Mutating a minibinder against a DUF177 domain-containing protein

The target was a DUF177 domain-containing protein from Eubacteriales, and the sequence used may be just one domain of it.

Target sequence: MKIDVSSIVKINGASLDVKFDEAIAELNDLESGFVFTDVVKFEGVLTNASGVLKLNGSLKASYSVKCSRCVKDIEDNLELKVREDIIEGSETADVDAYTYNDNYILLDSILKDNIILNLPVKKVCDDNCKGLCPRCGTNLNEKTCDCKDDYINPQMEALKKFFDN

The binder was an 86-residue helical miniprotein that started as: GVEEFLKEVEEMHEEGYSNETIFYIIKEYQDYLFFELKRLKREAEESGDEGKYEEAIEEVEREIEMVFPKLRYFYRLYMRDLAEAQ

Backbone model:
């Protein structure tokens, strides 16, 4: 969804109310495990601050995901604040910057990024979920298995000290 | 702490780890911090002594703020890699 910002780009301090109420199909293109089938809702304001358009608003989205331990379906909601700076495309090579081009902003791209950056990596259905055996796939909530393979990726082993201390 | 974690992330980048791998490692750390923040706020409320937990909560909030720019940076690089592969 393109937003026409021509009314504010040349007027310092000008603002434009922005609404978005559409599905973002590209959210489902990533192999994140999260499925978004409903509309993404956003309400906010664009404000011109000396040639930088500042987007501020609230985003709501619903998703489903599988439990990271036992693969049960979980449904939940994401609510977050969106705060982004948007610069004319000819004036930046900054990786962190969004751009406007020909007086248009691709709002759905900005909202997609904010959703992905704020999704949890893992969800569990229950804090006491025992999960699946990583070797044989046995659901340990229902039975036990004899597998003892506890291989850990060496890169993750070096980082493990930061997670539990 | 977070400063050492971010230094390790930079070393992984210099060693040639993919932007995708680095993004998900930072994302895992962010999830850990969000979980810790929830735990601390719950304990503060249940204890009735919220001042006891104030410094710990502020520290985790600072760490979350320090992680986010790196998370966004590697996310943007990962998205560029995906676009170039198509």
């Amino acid at each position: 969804m393109k937003i026409d910002v021509s009314s504010i780009v040349k007027i310092n301090g000008a603002s434009l109310d922005v609404k978005f109420d559409e599905a973002i199909a590209e959210l489902n293109d990533l192999e994140s495990g999260f499925v978004f089938t409903d509309v993404v809702k956003f309400e906010g304001v664009l404000t011109n601050a000396s040639g930088v358009l500042k987007l501020n608003g609230s985003l709501k989205a619903s998703y489903s995901v599988k439990c990271s331990r036992c693969v049960k379906d979980i449904e939940d909601n994401l609510e977050l604040k969106v705060r982004e700076d948007i610069i004319e495309g000819s004036e930046t090579a900054d990786v962190d910057a969004y751009t406007y081009n020909d007086n248009y902003i691709l709002l759905d791209s900005i909202l997609k990024d904010n959703i992905i950056l704020n999704l949890p990596v893992k969800k569990v259905c229950d804090d006491n979920c025992k999960g699946l055996c990583p070797r044989c796939g046995t659901n340990l909530n229902e039975k036990t298995c004899d597998c003892k393979d506890d291989y850990i990726n060496p890169q993750m082993e070096a980082l493990k000290k930061f997670f539990d201390n | 702490g977070v400063e050492e974690f971010l230094k390790e992330v930079e070393e992984m980048h210099e060693e040639g780890y993919s932007n995708e791998t680095i993004f998900y490692i930072i994302k895992e750390y962010q999830d850990y911090l969000f979980f810790e923040l929830k735990r601390l706020k719950r304990e503060a409320e249940e204890s009735g002594d919220e001042g006891k937990y104030e410094e710990a909560i502020e520290e985790v909030e600072r760490e979350i703020e320090m992680v986010f720019p790196k998370l966004r940076y590697f996310y943007r690089l990962y998205m560029r890699d995906l676009a170039e592969a198509q």

The site on the target included a helical stretch from K112 to N118, the following loop from L119 to D127, the strand residue E84, and another loop from V95 to Y98. All structures were computed, as was every verdict on whether a mutation helped, hurt or preserved binding; nothing was measured. The starting design, which could not be placed reliably on the target, was the first running best, and each mutant was made from the running best of the moment.

1. E4D+R72S shortened an acid in binder helix 1 and removed a long cation from helix 3, neither with an assignable partner. The mutant ranked worse and was dropped. It had no dependable binding geometry either, so contacts could not explain the loss.

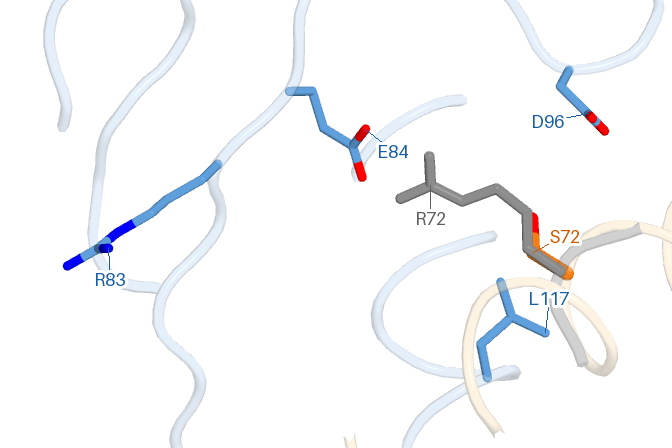
Binder mutation R72S near target R83, E84, D96 and L117, with the old side chain gray, the new one orange and target residues blue. Only one of the repeated predictions is pictured each time, with dashes for its possible hydrogen bonds; some don't hold up in repeat predictions, and the text doesn't count them.

2. K27W+L71Y put aromatic rings into helices 2 and 3, replacing residues whose contacts were unknown. Predicted binding was essentially unchanged, and the starting design stayed. W27 lay against target S32, L119, P120 and V121 and hydrogen-bonded to the L119 backbone, while Y71 touched target L117 and bonded to its backbone. Plausible contacts alone did not mean a better design.

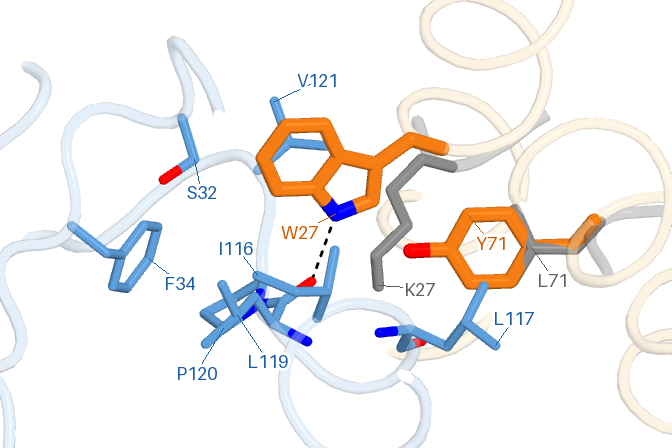
K27W+L71Y among target S32, F34, I116, L117 and L119 to V121.

3. E28M+M79F replaced a helix 2 acid with methionine and a helix 3 methionine with phenylalanine, again with no original contacts to go on. The pair was predicted to weaken binding and was discarded. Its placement remained uncertain, leaving the cause open.

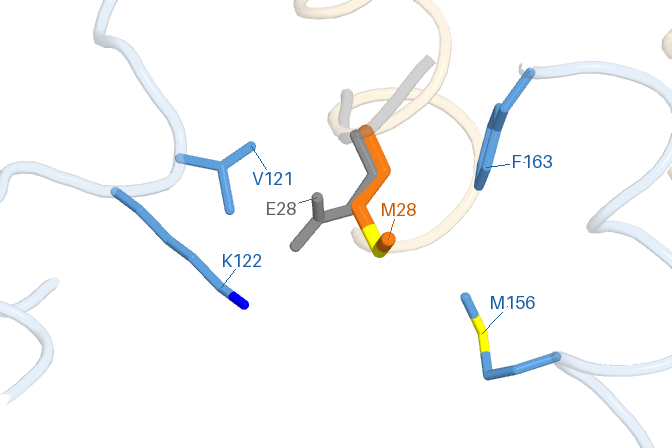
E28M with target V121, K122, M156 and F163.

4. Q30S trimmed a helix 2 glutamine that had no established partner. It ranked about level with the starting design, still lacked a reliable position on the target, and was not kept.

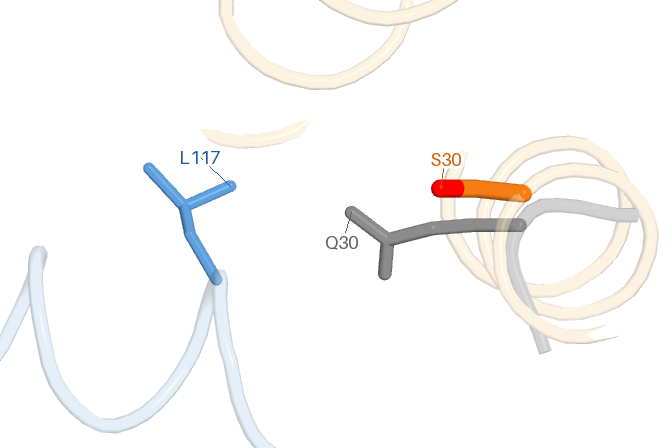
Q30S beside target L117.

5. R72K+Y73H changed adjacent helix 3 residues in the still unplaced binder. This mutant ranked better and became the running best. K72 formed a salt bridge with target E84, hydrogen-bonded to the target D96 backbone and rested against target Y98 and L117. H73 touched and hydrogen-bonded to D96. A cation and a hydrogen-bonding ring plausibly suited this acidic patch, although the two mutations' shares could not be separated.

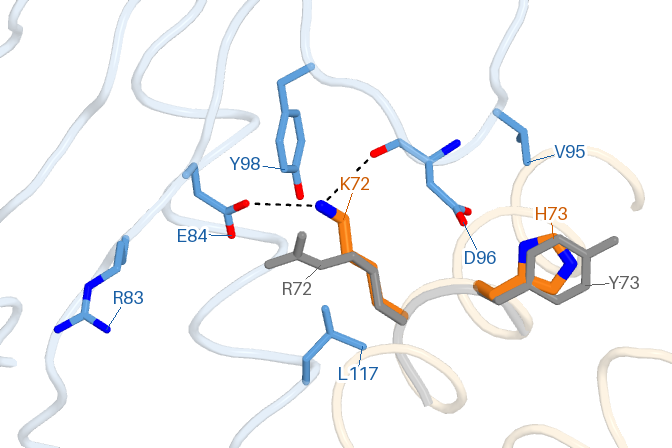
R72K+Y73H with target E84, V95, D96, Y98 and L117.

6. K72Y+Y75V replaced the lysine paired with target E84, along with a helix 3 tyrosine that hydrogen-bonded to target D113 and covered target I116 and L117. It was predicted to diminish binding sharply and was rejected. The binder could no longer be placed with confidence, perhaps because helix 3 had lost both its salt bridge to E84 and a broad aromatic contact.

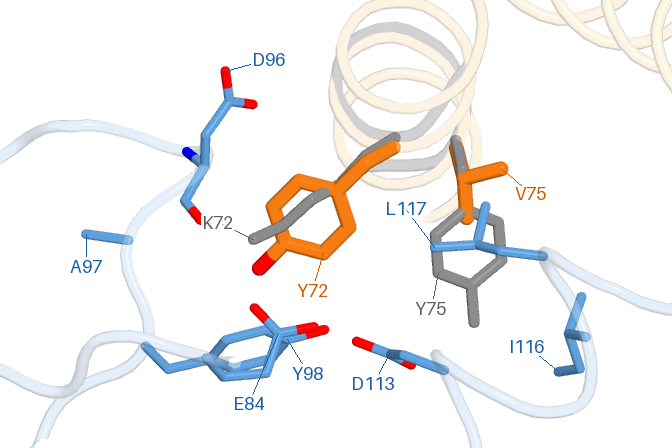
K72Y+Y75V laid onto the earlier design's pose, with target E84, D96, Y98, D113, I116 and L117.

7. F68Y added a hydroxyl to a helix 3 ring that leaned on target L117. The change was predicted to strengthen binding and was carried forward. Y68 still leaned on L117 and showed no new hydrogen bond, so the contacts did not account for the gain.

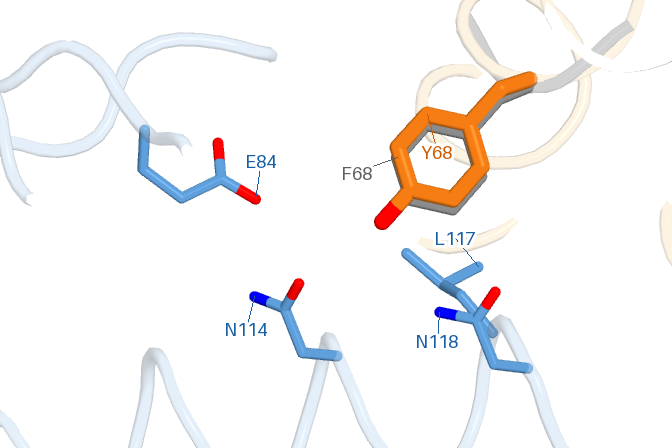
F68Y near target E84, N114, L117 and N118.

8. K27L+L71N altered a helix 2 lysine that by now hydrogen-bonded to the backbone of target I116, L117 and L119 and touched V121, plus a helix 3 leucine on target L117. The mutant ranked far worse and was set aside. L27 contacted target L117 and V121, and N71 stayed on L117. Binder E28 gained a salt bridge to target K122, and binder Y68 a hydrogen bond to target N118. The likely costs were leucine's inability to donate to backbone carbonyls and a polar amide against a greasy side chain, though neither was tested alone.

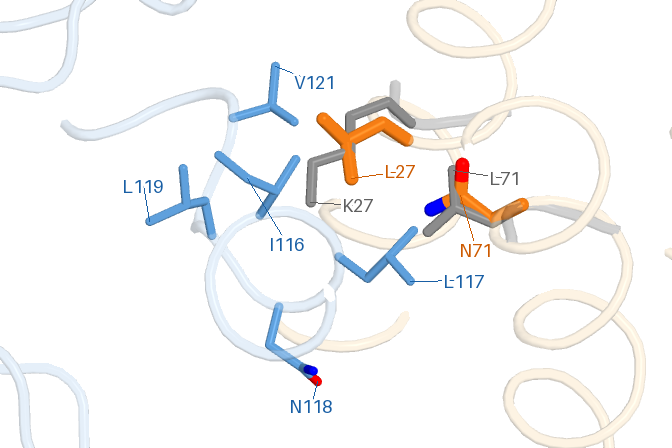
K27L+L71N with target I116 to L119 and V121.

9. D31T+Y32W changed a helix 2 aspartate that touched target V121 and its neighbour, which had no consistent target contact. The pair was predicted to boost binding greatly and joined the running best. T31 fitted against target P120 and V121 and hydrogen-bonded to the V121 backbone, while W32 found no lasting partner. Further along the helix, binder F34, F35 and R42 now reached target P120, K122 and D127, respectively. Threonine's methyl and hydroxyl may have matched a loop offering both nonpolar side chains and exposed backbone, but this mutant alone could not divide the credit.

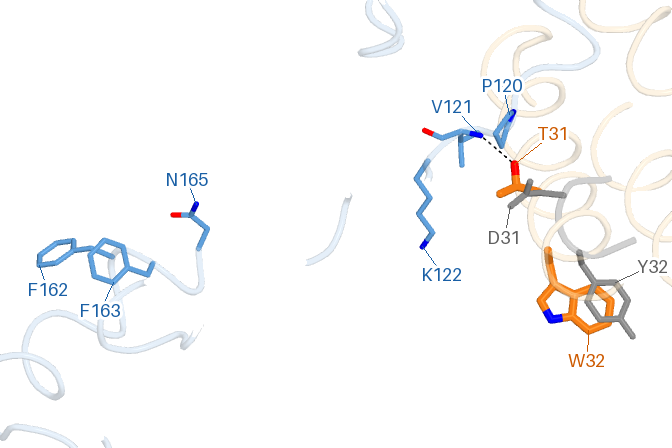
D31T+Y32W with target P120, V121, K122, F162, F163 and N165.

10. T31F put a large ring where the threonine had met target P120 and V121. It ranked worse, so T31 stayed. F31 touched target V121, K122 and M156 without the backbone hydrogen bond, and binder F34, F35 and R42 lost their contacts. Helix 1 picked up target K161 and F162, but the bulky ring probably kept helix 2 from settling along the loop.

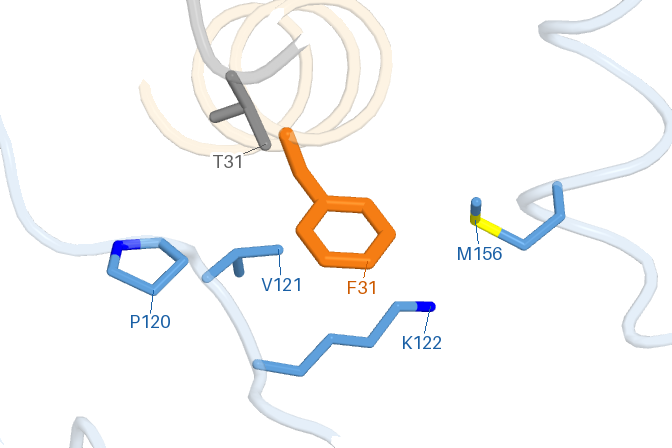
T31F among target P120, V121, K122 and M156.

11. F34W enlarged the helix 2 ring resting on target P120. Predicted binding held steady, and the running best was unchanged. W34 spread over target N118, L119 and P120, while binder K38 formed a salt bridge with target D127 as binder R42 lost its packing there. The position apparently had room for a larger aromatic but no need for one.

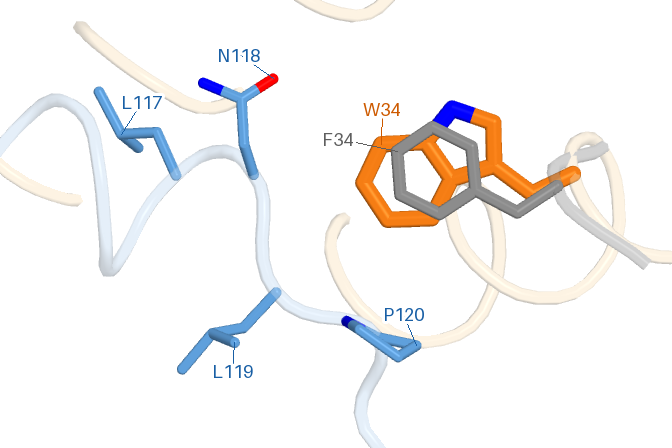
F34W beside target L117 to P120.

12. T31H+K72V replaced the threonine bonded to the target V121 backbone and the lysine bridging to target E84. The result ranked far worse and was not retained. H31 touched only target V121, and V72 merely grazed target L117. The binder shifted, gaining contacts with target F162 while its K27 and Q30 lost backbone bonds to target I116 and L117, respectively. Removing a polar anchor from each helix probably let it slide.

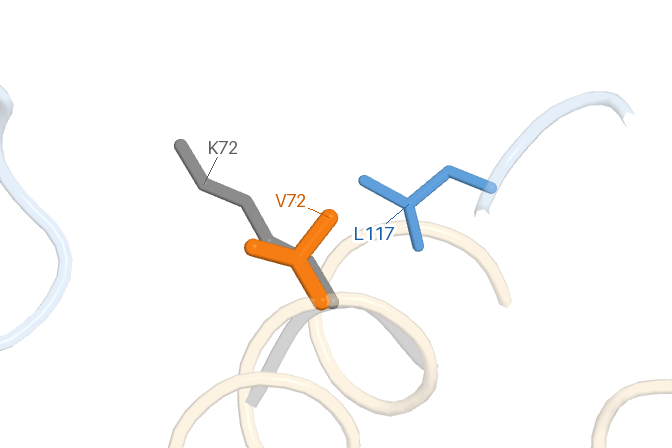
K72V near target L117, with the old binder laid onto the new pose.

13. T31D+F34W restored the original aspartate and enlarged the nearby ring, at positions that both touched target P120. Predicted binding weakened greatly, and the mutant was dropped. D31 contacted target P120 and V121 and hydrogen-bonded to the V121 and K122 backbone, while W34 lay on target N118 and L119. Helix 1 reached target F162, but binder K27 lost its bond to target I116 and binder F35 left K122. Since F34W alone had been neutral, T31D was the likelier culprit. Partly burying a charge may have cost more than its hydrogen bonds repaid.

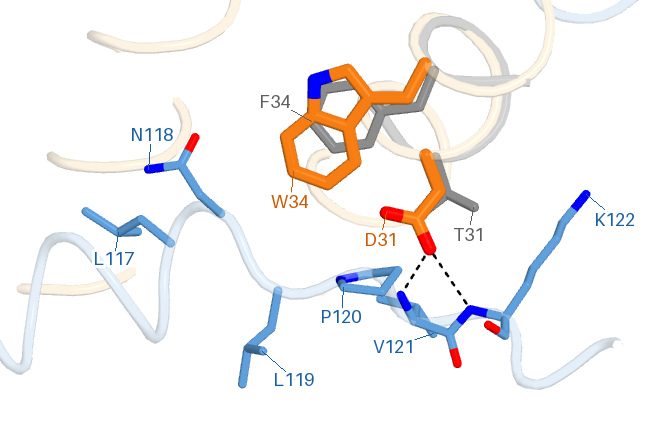
T31D+F34W with target L117 to K122, the old binder laid onto the new pose.

14. K27F+L71V exchanged the backbone-binding lysine for a ring and shortened the leucine on target L117. This pair ranked far below the running best, which stood. F27 touched target L117, L119 and V121 without hydrogen bonds, and V71 hardly reached L117. Binder F34 and F35 lost their contacts, and binder K38 came close to the like-charged target K123. As in mutant 8, nonpolar contact seemed a poor substitute for the lysine's amine, although position 71 had again changed too.

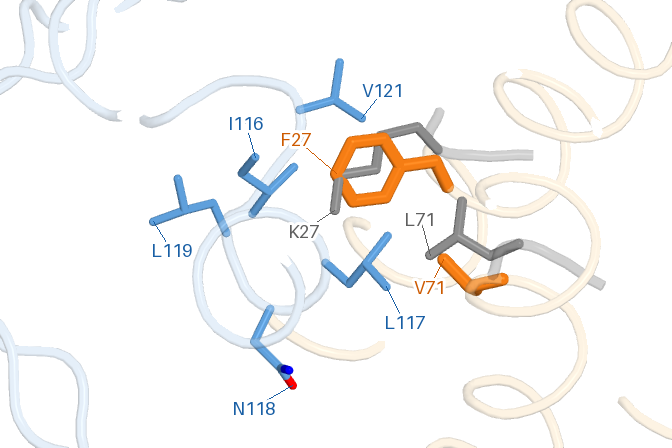
K27F+L71V with target I116 to L119 and V121.

15. K7R+K52Y changed lysines in helices 1 and 3, neither in regular contact with the target. The ranking stayed about the same, and the mutations were not adopted. The new residues were just as unengaged, which probably explained the indifference.

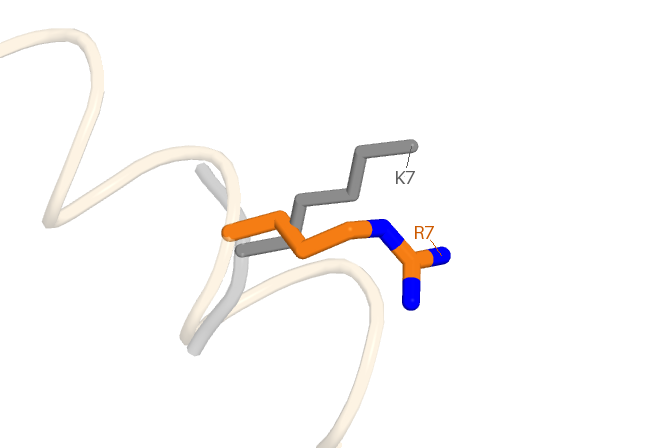
K7R, with no target residue close enough to draw.

16. K27F+H73K again replaced the lysine bonded to the target backbone, this time with the histidine bonded to target D96. It was predicted to weaken binding severely and was discarded. F27 made only nonpolar contacts with target L119 and V121, and K73 scarcely brushed D96 despite its opposite charge. With binder L71 intact here, suspicion of the K27 loss grew, but losing the histidine's bond could also have contributed.

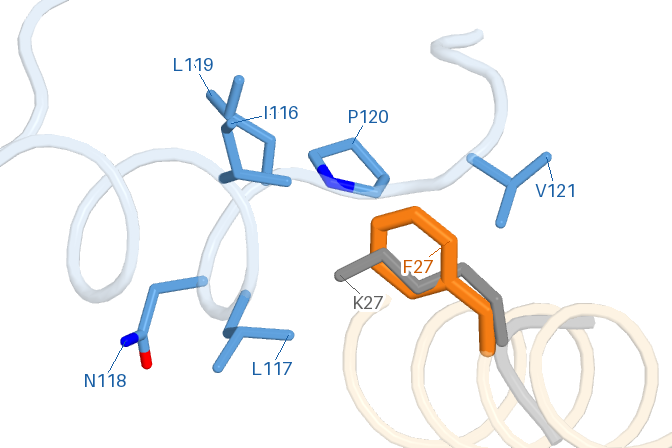
K27F beside target I116 to V121.

17. Q30N+H73E shortened a helix 2 glutamine that hydrogen-bonded to the target L117 backbone and put an acid in place of the histidine on target D96. The mutant ranked far worse and was rejected. Neither new residue kept a stable target contact, and binder K72 and R76 lost their packing against target Y98 and V95, respectively. Asparagine was probably too short, and glutamate was probably repelled by D96. Shortening Q30 had been harmless in mutant 4, but that binder had no defined interface to lose.

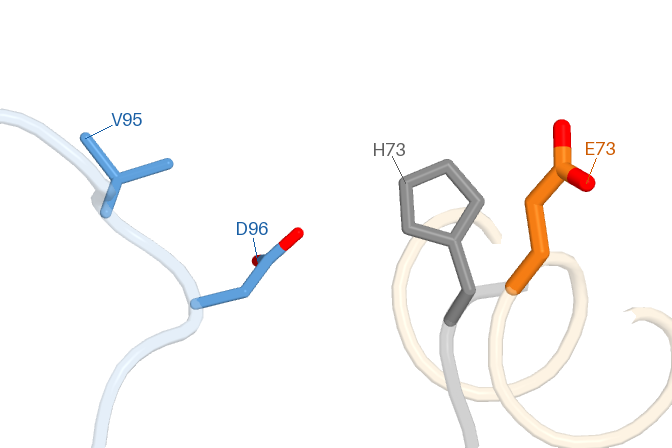
H73E near target V95 and D96.

The best design overall was mutant 9, carrying D31T+Y32W+F68Y+R72K+Y73H. It ranked far better than the start, and its interface was predicted with confidence.

Final sequence: GVEEFLKEVEEMHEEGYSNETIFYIIKEYQTWLFFELKRLKREAEESGDEGKYEEAIEEVEREIEMVYPKLKHFYRLYMRDLAEAQ

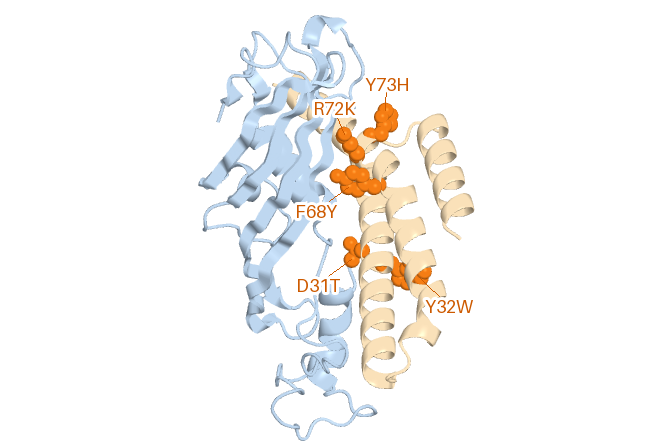
The whole final complex, with the target pale blue, the binder pale orange and side chains that differ from the start as orange spheres.

The predictions favored a binder that used helix 2 to hydrogen-bond to the target backbone between I116 and V121. That meant long donors at K27 and Q30 and a small, neutral threonine at 31. An aromatic at 34, either phenylalanine or tryptophan, covered target P120, while binder F35 and R42 extended the interface to target K122 and D127.

On helix 3, the favored design surrounded target L117 with Y68, L71 and Y75, with tyrosine preferred to phenylalanine at 68. Basic and hydrogen-bonding side chains met the target's acids: K72 with target E84, H73 with target D96, and Y75 and R76 with target D113.

The predictions disfavored bulk or negative charge at binder position 31. On the less certain evidence of paired mutations, they also argued against nonpolar replacements for K27 once the interface had formed, shorter side chains at 30, 71 and 75, loss of the lysine at 72, and either lysine or glutamate at 73.